# Variants of a helical minibinder against a Pseudomonas DUF3630 protein

The target is a DUF3630 domain-containing protein from Pseudomonas, and the sequence used here may be a single domain of it.

Target sequence: MTHPSSPPLREIYLSQTSDRELFNRLAGELAQGLGGTWTAQINGLDQRYWDLAVEGQTITLHLEHYLGIMLLVEDADPDWIASERFQAVVRRLQTD

The site spreads over the target's strands and neighbouring loops. The strands present hydrophobic and aromatic side chains (I42, Y49, L67, L72) among polar and acidic ones (E11, Q47, D51, T60, H62, E64, E74), while the loops add L45, D46 and Y66.

Starting binder sequence: SMTREEIEIARLKLKMLEILRFLMLAIMRGRINEEELEEVVQEILDLIEEAKRKGSKDEEFFNTVDRVIGELKELYRRLNQ

Predicted complex (target, then binder):
């Protein structure tokens, strides 16, 4: 099987830098703002992939050495992602 | 400004990173088996060869992609043993 043809990955950039200390701070602020439980925390040399389970959703905080730090929201309800509660948290994270 | 070849190489590198992200999510979500994993890995390796054929000498980037492939294969084994 080849990879599936590309529906857009739903990603929201938080930073164009891939700083690990910034990632740790953003992870804390994300969990503080939304609540939830970290259900996976995978740390590689060049990537991090942390799953937050919150309000029946799973979103992923992803560090990619070449691209920066982003939220992956492909598996979350679009209405929840569009909500003011979620968007206010994202805006706070993006001011960094 | 970038040449046509440099733009094409950058697109290939971005595609490699996109596929790695897809692969990581597929492994974590249990949406991929071993045969599919190997097919996706081969796709990434083919993109590396295409970038080299177009003139890329960015060995640091290619070494990073190879390392991430290894880490994802290990993750797959851990989650499926």
């Amino acid at each position: 099987m080849t990879h599936p043809s590309s529906p857009p990955l739903r990603e929201i950039y938080l930073s164009q830098t891939s700083d690990r200390e910034l990632f740790n701070r953003l992870a804390g602020e994300l969990a503080q703002g939304l609540g939830g439980t970290w259900t996976a925390q995978i740390n590689g040399l060049d990537q991090r992939y942390w799953d937050l389970a919150v309000e029946g959703q799973t979103i992923t905080l992803h560090l990619e050495h070449y691209l920066g730090i982003m939220l992956l929201v492909e598996d979350a309800d679009p209405d929840w992602i569009a909500s003011e509660r979620f968007q206010a948290v994202v805006r706070r994270l993006q001011t960094d | 400004s970038m040449t046509r070849e440099e733009i094409e190489i950058a697109r290939l590198k971005l595609k490699m990173l996109e596929i790695l992200r897809f692969l990581m999510l597929a492994i974590m979500r249990g949406r991929i088996n071993e045969e599919e994993l190997e097919e996706v890995v081969q796709e990434i390796l083919d993109l590396i060869e295409e970038a080299k054929r177009k003139g890329s000498k960015d060995e640091e980037f290619f070494n990073t992609v190879d390392r991430v492939i290894g880490e994802l294969k290990e993750l797959y084994r851990r989650l499926n043993q």

The binder has 81 residues in three helices. Helices 1 and 3 face the site, and helix 2 meets the target's N-terminal end. Every structure and outcome here is a computed prediction, and binding has not been measured. Each mutant is made from the best design so far, the incumbent, and compared with it.

1. V to E at position 68, in helix 3, ranks better and becomes the incumbent. The valine rests against target Q47, and the glutamate keeps that contact while reaching target D46 and E64. A polar side chain may suit these surroundings, but nearby acids would normally repel it, so the contacts explain the gain only in part.

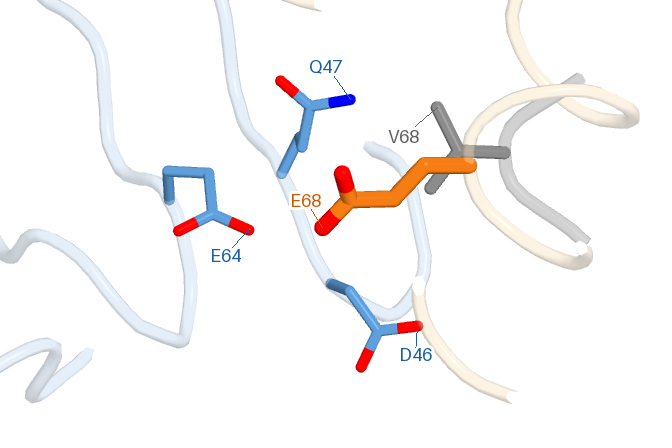
V to E at binder position 68, with the old side chain in gray, the new one in orange and target D46, Q47 and E64 in blue. Here and below, any dashes link polar atoms that lie close in one sampled model; the text goes by what most predictions agree on, which may be fewer bonds.

2. N to T at position 33 leaves predicted binding about the same and is not kept. Neither side chain makes a lasting contact with the target from this binder loop, which probably explains why one small polar residue serves as well as the other.

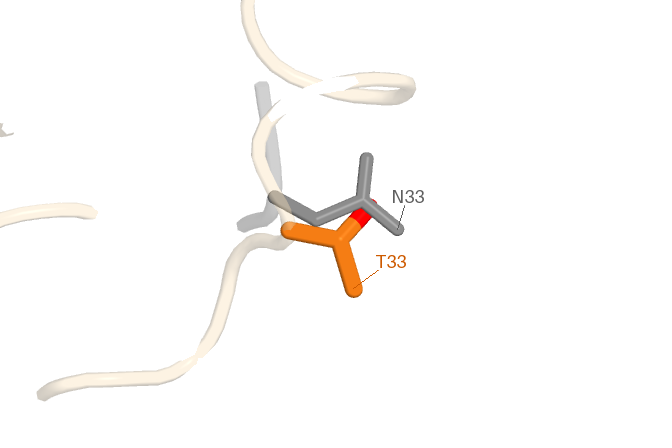
N to T at binder position 33, with no target residue near enough to draw.

3. R to E at position 31, also in a loop, ranks far worse and is dropped. The arginine forms a salt bridge with target D75, whereas the mutant cannot be placed reliably on the target at all. Reversing the charge plausibly turns attraction into repulsion, though there is no dependable structure in which to check this.

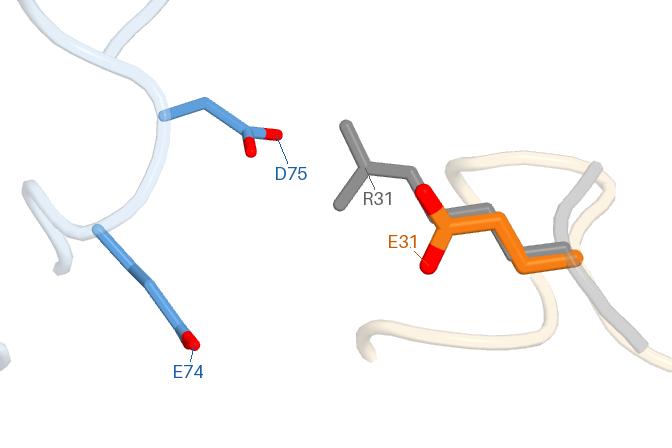
R to E at binder position 31, with target E74 and D75.

4. E to K at position 18, in helix 1, is expected to help and is carried forward. Neither residue holds a steady contact with the target. Elsewhere, binder L25 picks up target L9, and binder R29 trades its salt bridge with target D75 for one with E74. With target E11 nearby, the benefit may come from longer-range attraction to an acidic surface.

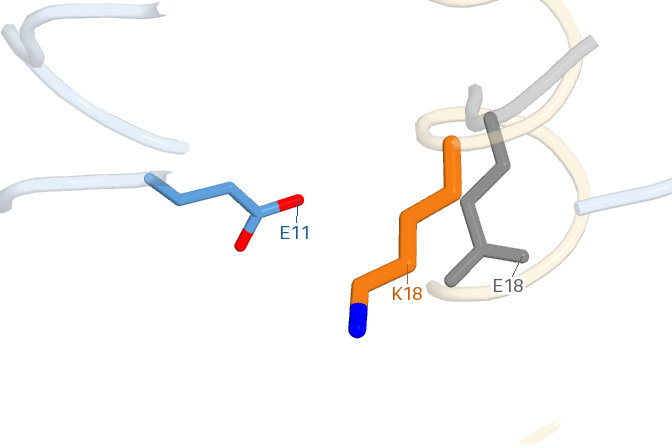
E to K at binder position 18, with target E11.

5. R to K at position 29, in helix 1, makes predicted binding much weaker, and the incumbent stands. The arginine pairs with target D51 and E74 and hydrogen bonds to T60. The lysine gives these up for a salt bridge with target D75, and binder R31 also shifts from target E74 to D75. Charge is conserved, so the likely loss is the broad guanidinium group, which can engage several partners at once.

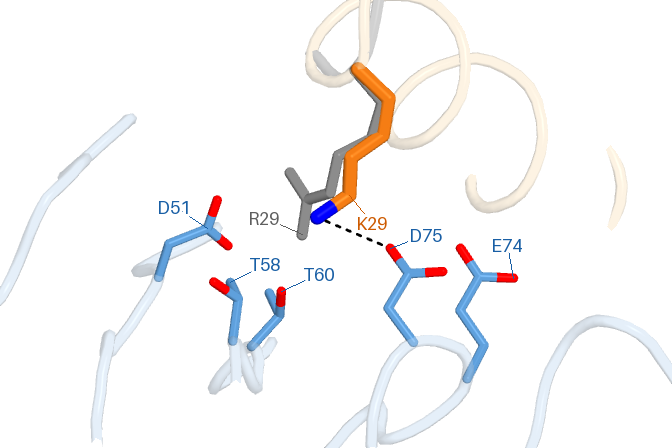
R to K at binder position 29, with target D51, T58, T60, E74 and D75.

6. E to D at position 68 ranks better and gives a new incumbent. The shorter acid still touches target D46 but no longer lies against Q47 or E64, while binder L17 regains a contact with target E64. The aspartate remains close to both target acids, so charge repulsion has not obviously been relieved. It may simply fit the space more easily.

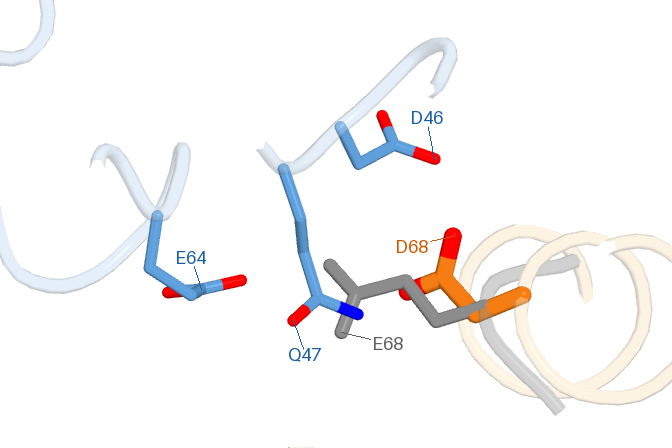
E to D at binder position 68, with target D46, Q47 and E64.

7. L to F at position 20, in helix 1, makes no appreciable difference to the ranking, so the leucine stays. It only grazes target Q47 and Y49, while the phenylalanine settles against Q47. Laying a ring on this polar side chain apparently adds little.

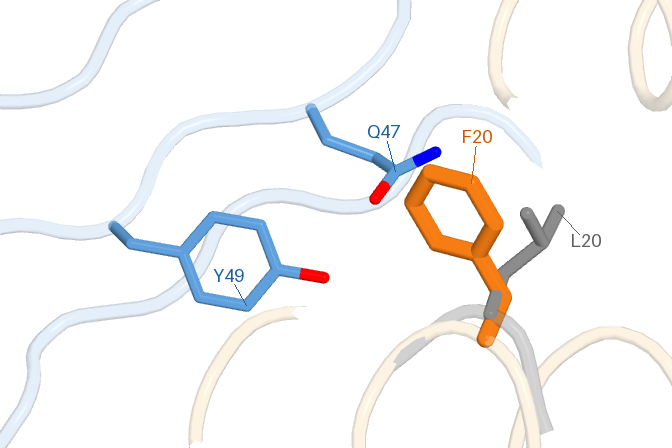
L to F at binder position 20, with target Q47 and Y49.

8. E to R at position 5, early in helix 1, is expected to hurt and is discarded. Neither side chain engages the target, although binder R21 loses some packing against target E11. The contacts offer no clear cause, but adding positive charge is evidently not always favored against this acidic site.

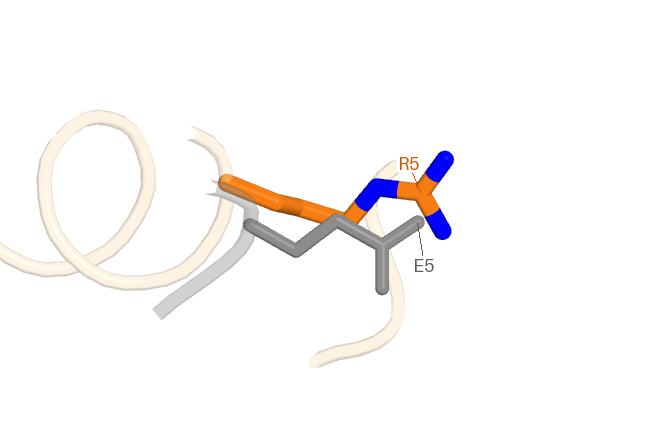
E to R at binder position 5, with no target residue near enough to draw.

9. F to L at position 22 together with F to V at position 61 gives weaker predicted binding, and neither is kept. In helix 1, F22 lies against target H3, whereas the leucine only brushes target L9. In helix 3, the valine still meets target Y66, as the phenylalanine does. Losing aromatic surface could matter at either position, and this mutant cannot separate them.

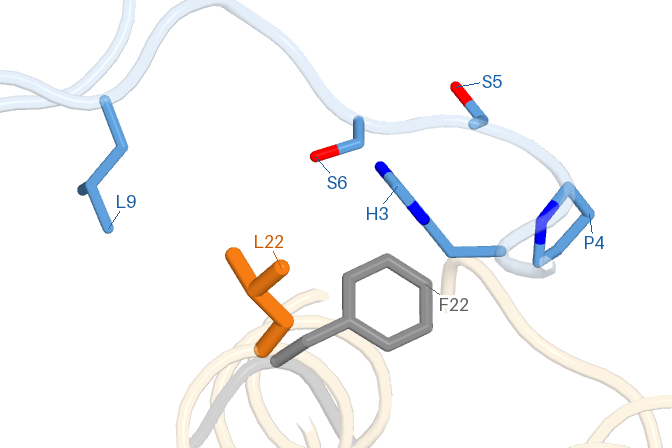
F to L at binder position 22, with target H3, P4, S5, S6 and L9.

10. L to K at position 45 together with L to H at position 72 gives stronger predicted binding, and both enter the incumbent. Binder position 45, in helix 2, has no lasting target contact before or after. In helix 3, the histidine just reaches target Q47, where the leucine has no steady partner. Elsewhere, binder R21 gains target H62 and binder M24 gains target I42, while some other helix 1 contacts lapse. The effect may be an indirect adjustment of the interface, and neither edit can be credited alone.

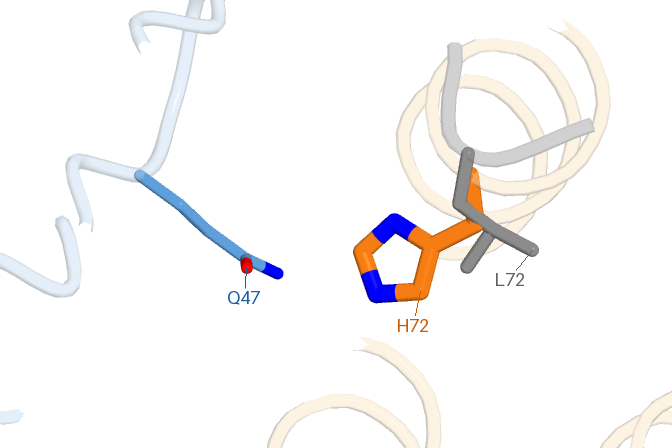
L to H at binder position 72, with target Q47.

11. L to A at position 14, in helix 1, ranks worse and is set aside. The leucine sits against target L67, which the alanine fails to reach. The simplest reading is that this hydrophobic contact contributes and needs more than a methyl group.

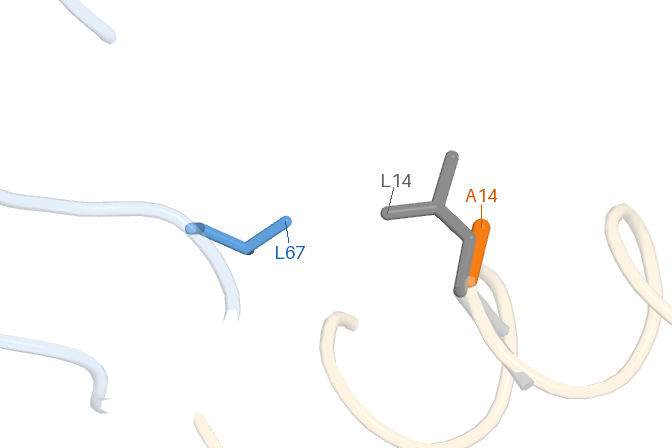
L to A at binder position 14, with target L67.

12. F to T at position 22 ranks about level with the incumbent and is not adopted. The ring now lies on target S6, which the threonine touches only lightly. An aromatic residue therefore seems dispensable here. That hints at position 61 as the cause of the loss in mutant 9, although both the replacement and the background differ.

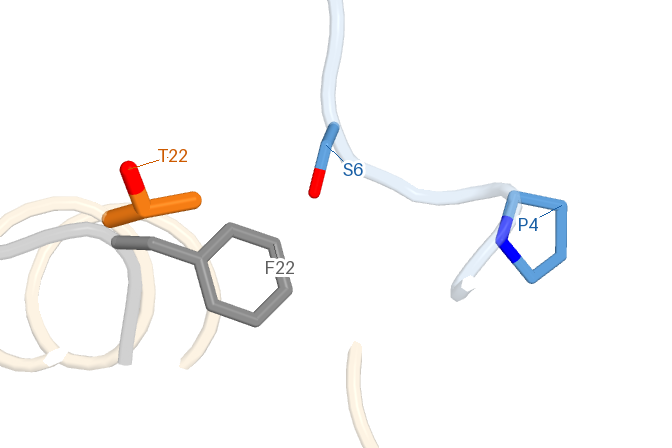
F to T at binder position 22, with target P4 and S6.

13. T to S at position 64, in helix 3, leaves predicted binding essentially unchanged, and the threonine remains. It nestles against target D46 and Y66, while the serine keeps the tyrosine contact and hydrogen bonds to the aspartate. Either small hydroxyl side chain appears to suit these target loops.

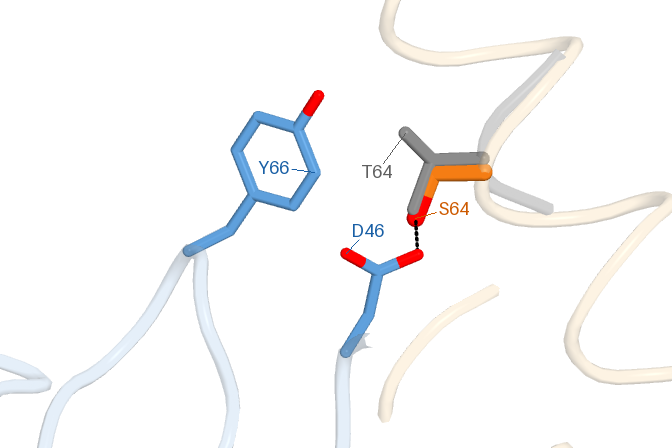
T to S at binder position 64, with target D46 and Y66.

14. M to Y at position 24, in helix 1, is expected to hurt and is not kept. The tyrosine retains the methionine's contacts with target I42 and Y49 and adds a hydrogen bond to target D51. However, binder M28 loses both I42 and Y49 on the target, and binder R21 also loses Y49. The rigid ring probably crowds its neighbours off this patch, costing more than the hydrogen bond returns.

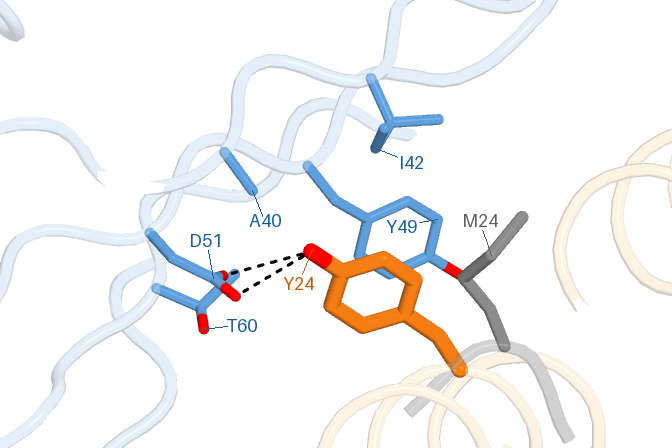
M to Y at binder position 24, with target A40, I42, Y49, D51 and T60.

15. L to F at position 75, in helix 3, is expected neither to help nor to hurt, so the incumbent is unchanged. Both side chains lean on target I42, but with the phenylalanine present, binder M24 loses its own contact there. The larger residue may redistribute the packing without improving it.

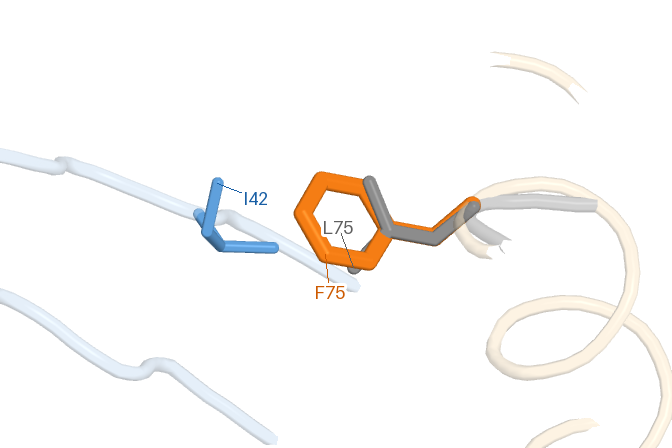
L to F at binder position 75, with target I42.

16. I to E at position 7, early in helix 1, ranks about the same and is left out. Neither residue makes a steady target contact, and the rest of the interface is undisturbed, as one might expect for a position away from the site.

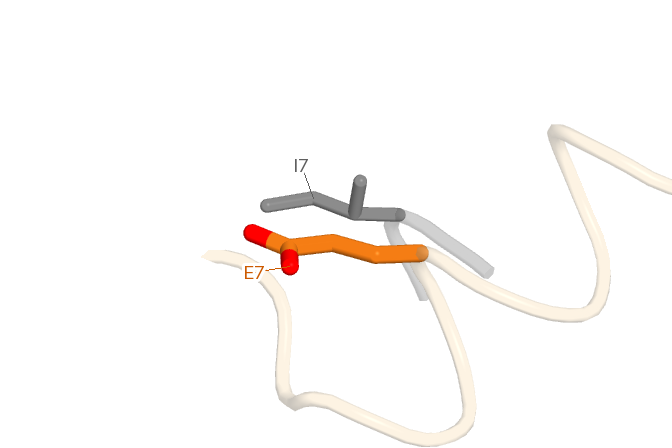
I to E at binder position 7, with no target residue near enough to draw.

17. R to H at position 21, in helix 1, makes predicted binding far weaker, and the arginine stays. It forms a salt bridge with target E11 while lying along target Y49, H62 and L72. The histidine instead hydrogen bonds to target E11 and H62 and touches E64 and M70. Binder K18 takes over the salt bridge, but binder R29 loses target E74. A short, mostly neutral ring seems unable to replace arginine's combination of reach and charge.

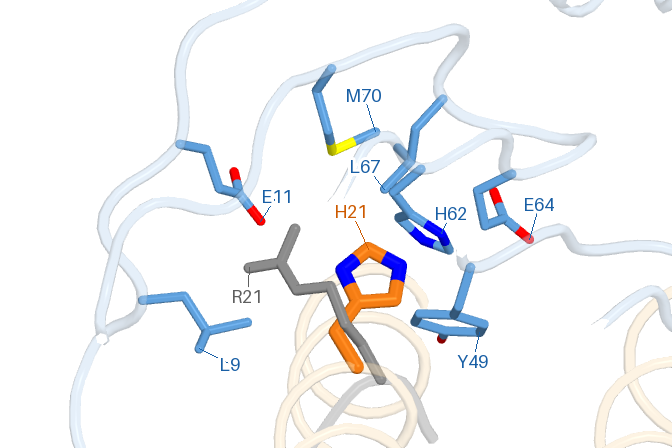
R to H at binder position 21, with target L9, E11, Y49, H62, E64, L67 and M70.

18. R to K at position 29 together with F to I at position 61 ranks far worse, and both are dropped. The lysine again exchanges target D51, T60 and E74 for D75. The binder shifts on the site, and its R31 loses target P7 and E74. The isoleucine keeps the phenylalanine's contact with target Y66. Given mutant 5, the lysine could account for the loss, leaving the isoleucine's effect unresolved.

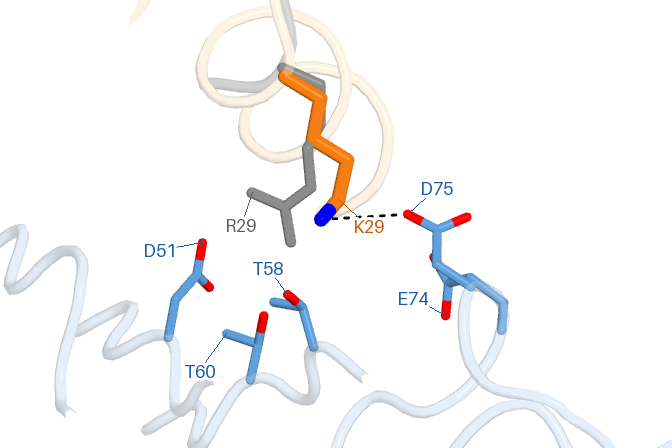
R to K at binder position 29, with target D51, T58, T60, E74 and D75.

19. F to D at position 22 together with H to F at position 72 weakens predicted binding, and the incumbent holds. The aspartate gives up target S6 and only skims L9, while the new phenylalanine meets target Q47 more fully than the histidine does. Binder R21 loses target Y49, and binder E71 loses target G44. Either an added acid or a larger hydrophobic ring could be responsible, and their effects cannot be separated here.

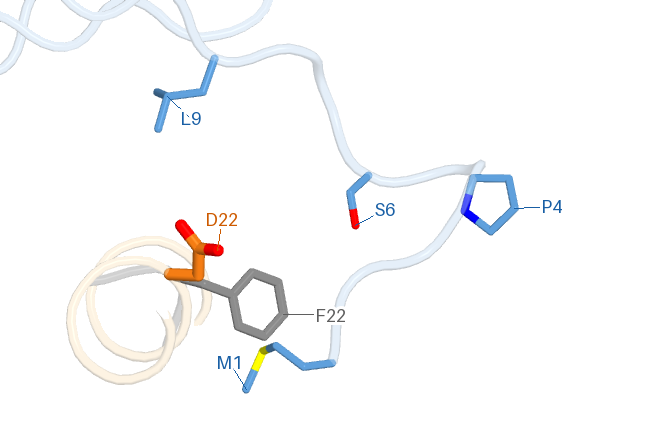
F to D at binder position 22, with target M1, P4, S6 and L9.

The best design overall is mutant 10. Relative to the start, it carries E to K at position 18, L to K at position 45, V to D at position 68 and L to H at position 72. It ranks far better than the starting binder, and its interface is predicted with confidence.

Final binder sequence: SMTREEIEIARLKLKMLKILRFLMLAIMRGRINEEELEEVVQEIKDLIEEAKRKGSKDEEFFNTVDRDIGEHKELYRRLNQ

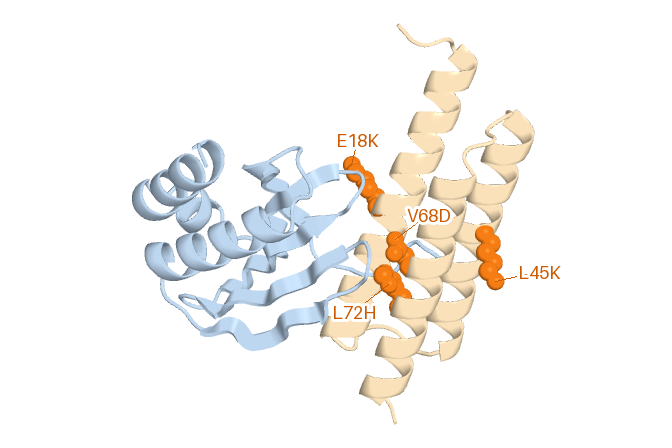
The whole final complex, with the target in pale blue, the binder in pale orange and the side chains that differ from the start as orange spheres.

Against this target, the predictions chiefly favor well-placed arginines. Binder R21 pairs with target E11, binder R29 engages target D51, T60 and E74, and binder R31 also reaches target E74. Around them, the favored residues are hydrophobic: binder L14 on target L67, and a flexible M24 sharing target I42 and Y49 with binder M28.

Along helix 3, the modelled interface sets binder F61 and T64 against target Y66 and pairs binder R67 with target D46. Aspartate is the best residue tried at binder position 68, despite the acids beside it. Lysine is favored at 18, and K45 and H72 are supported only as a pair. Binder positions 7, 20, 22, 33, 64 and 75 each tolerate the one edit tested there alone.

The predictions argue most strongly against replacing the arginines at 21, 29 and 31, even with lysine in the case of 29. They also disfavor alanine at 14, tyrosine at 24 and arginine at 5, so neither an extra hydrogen bond nor extra positive charge should be assumed to help.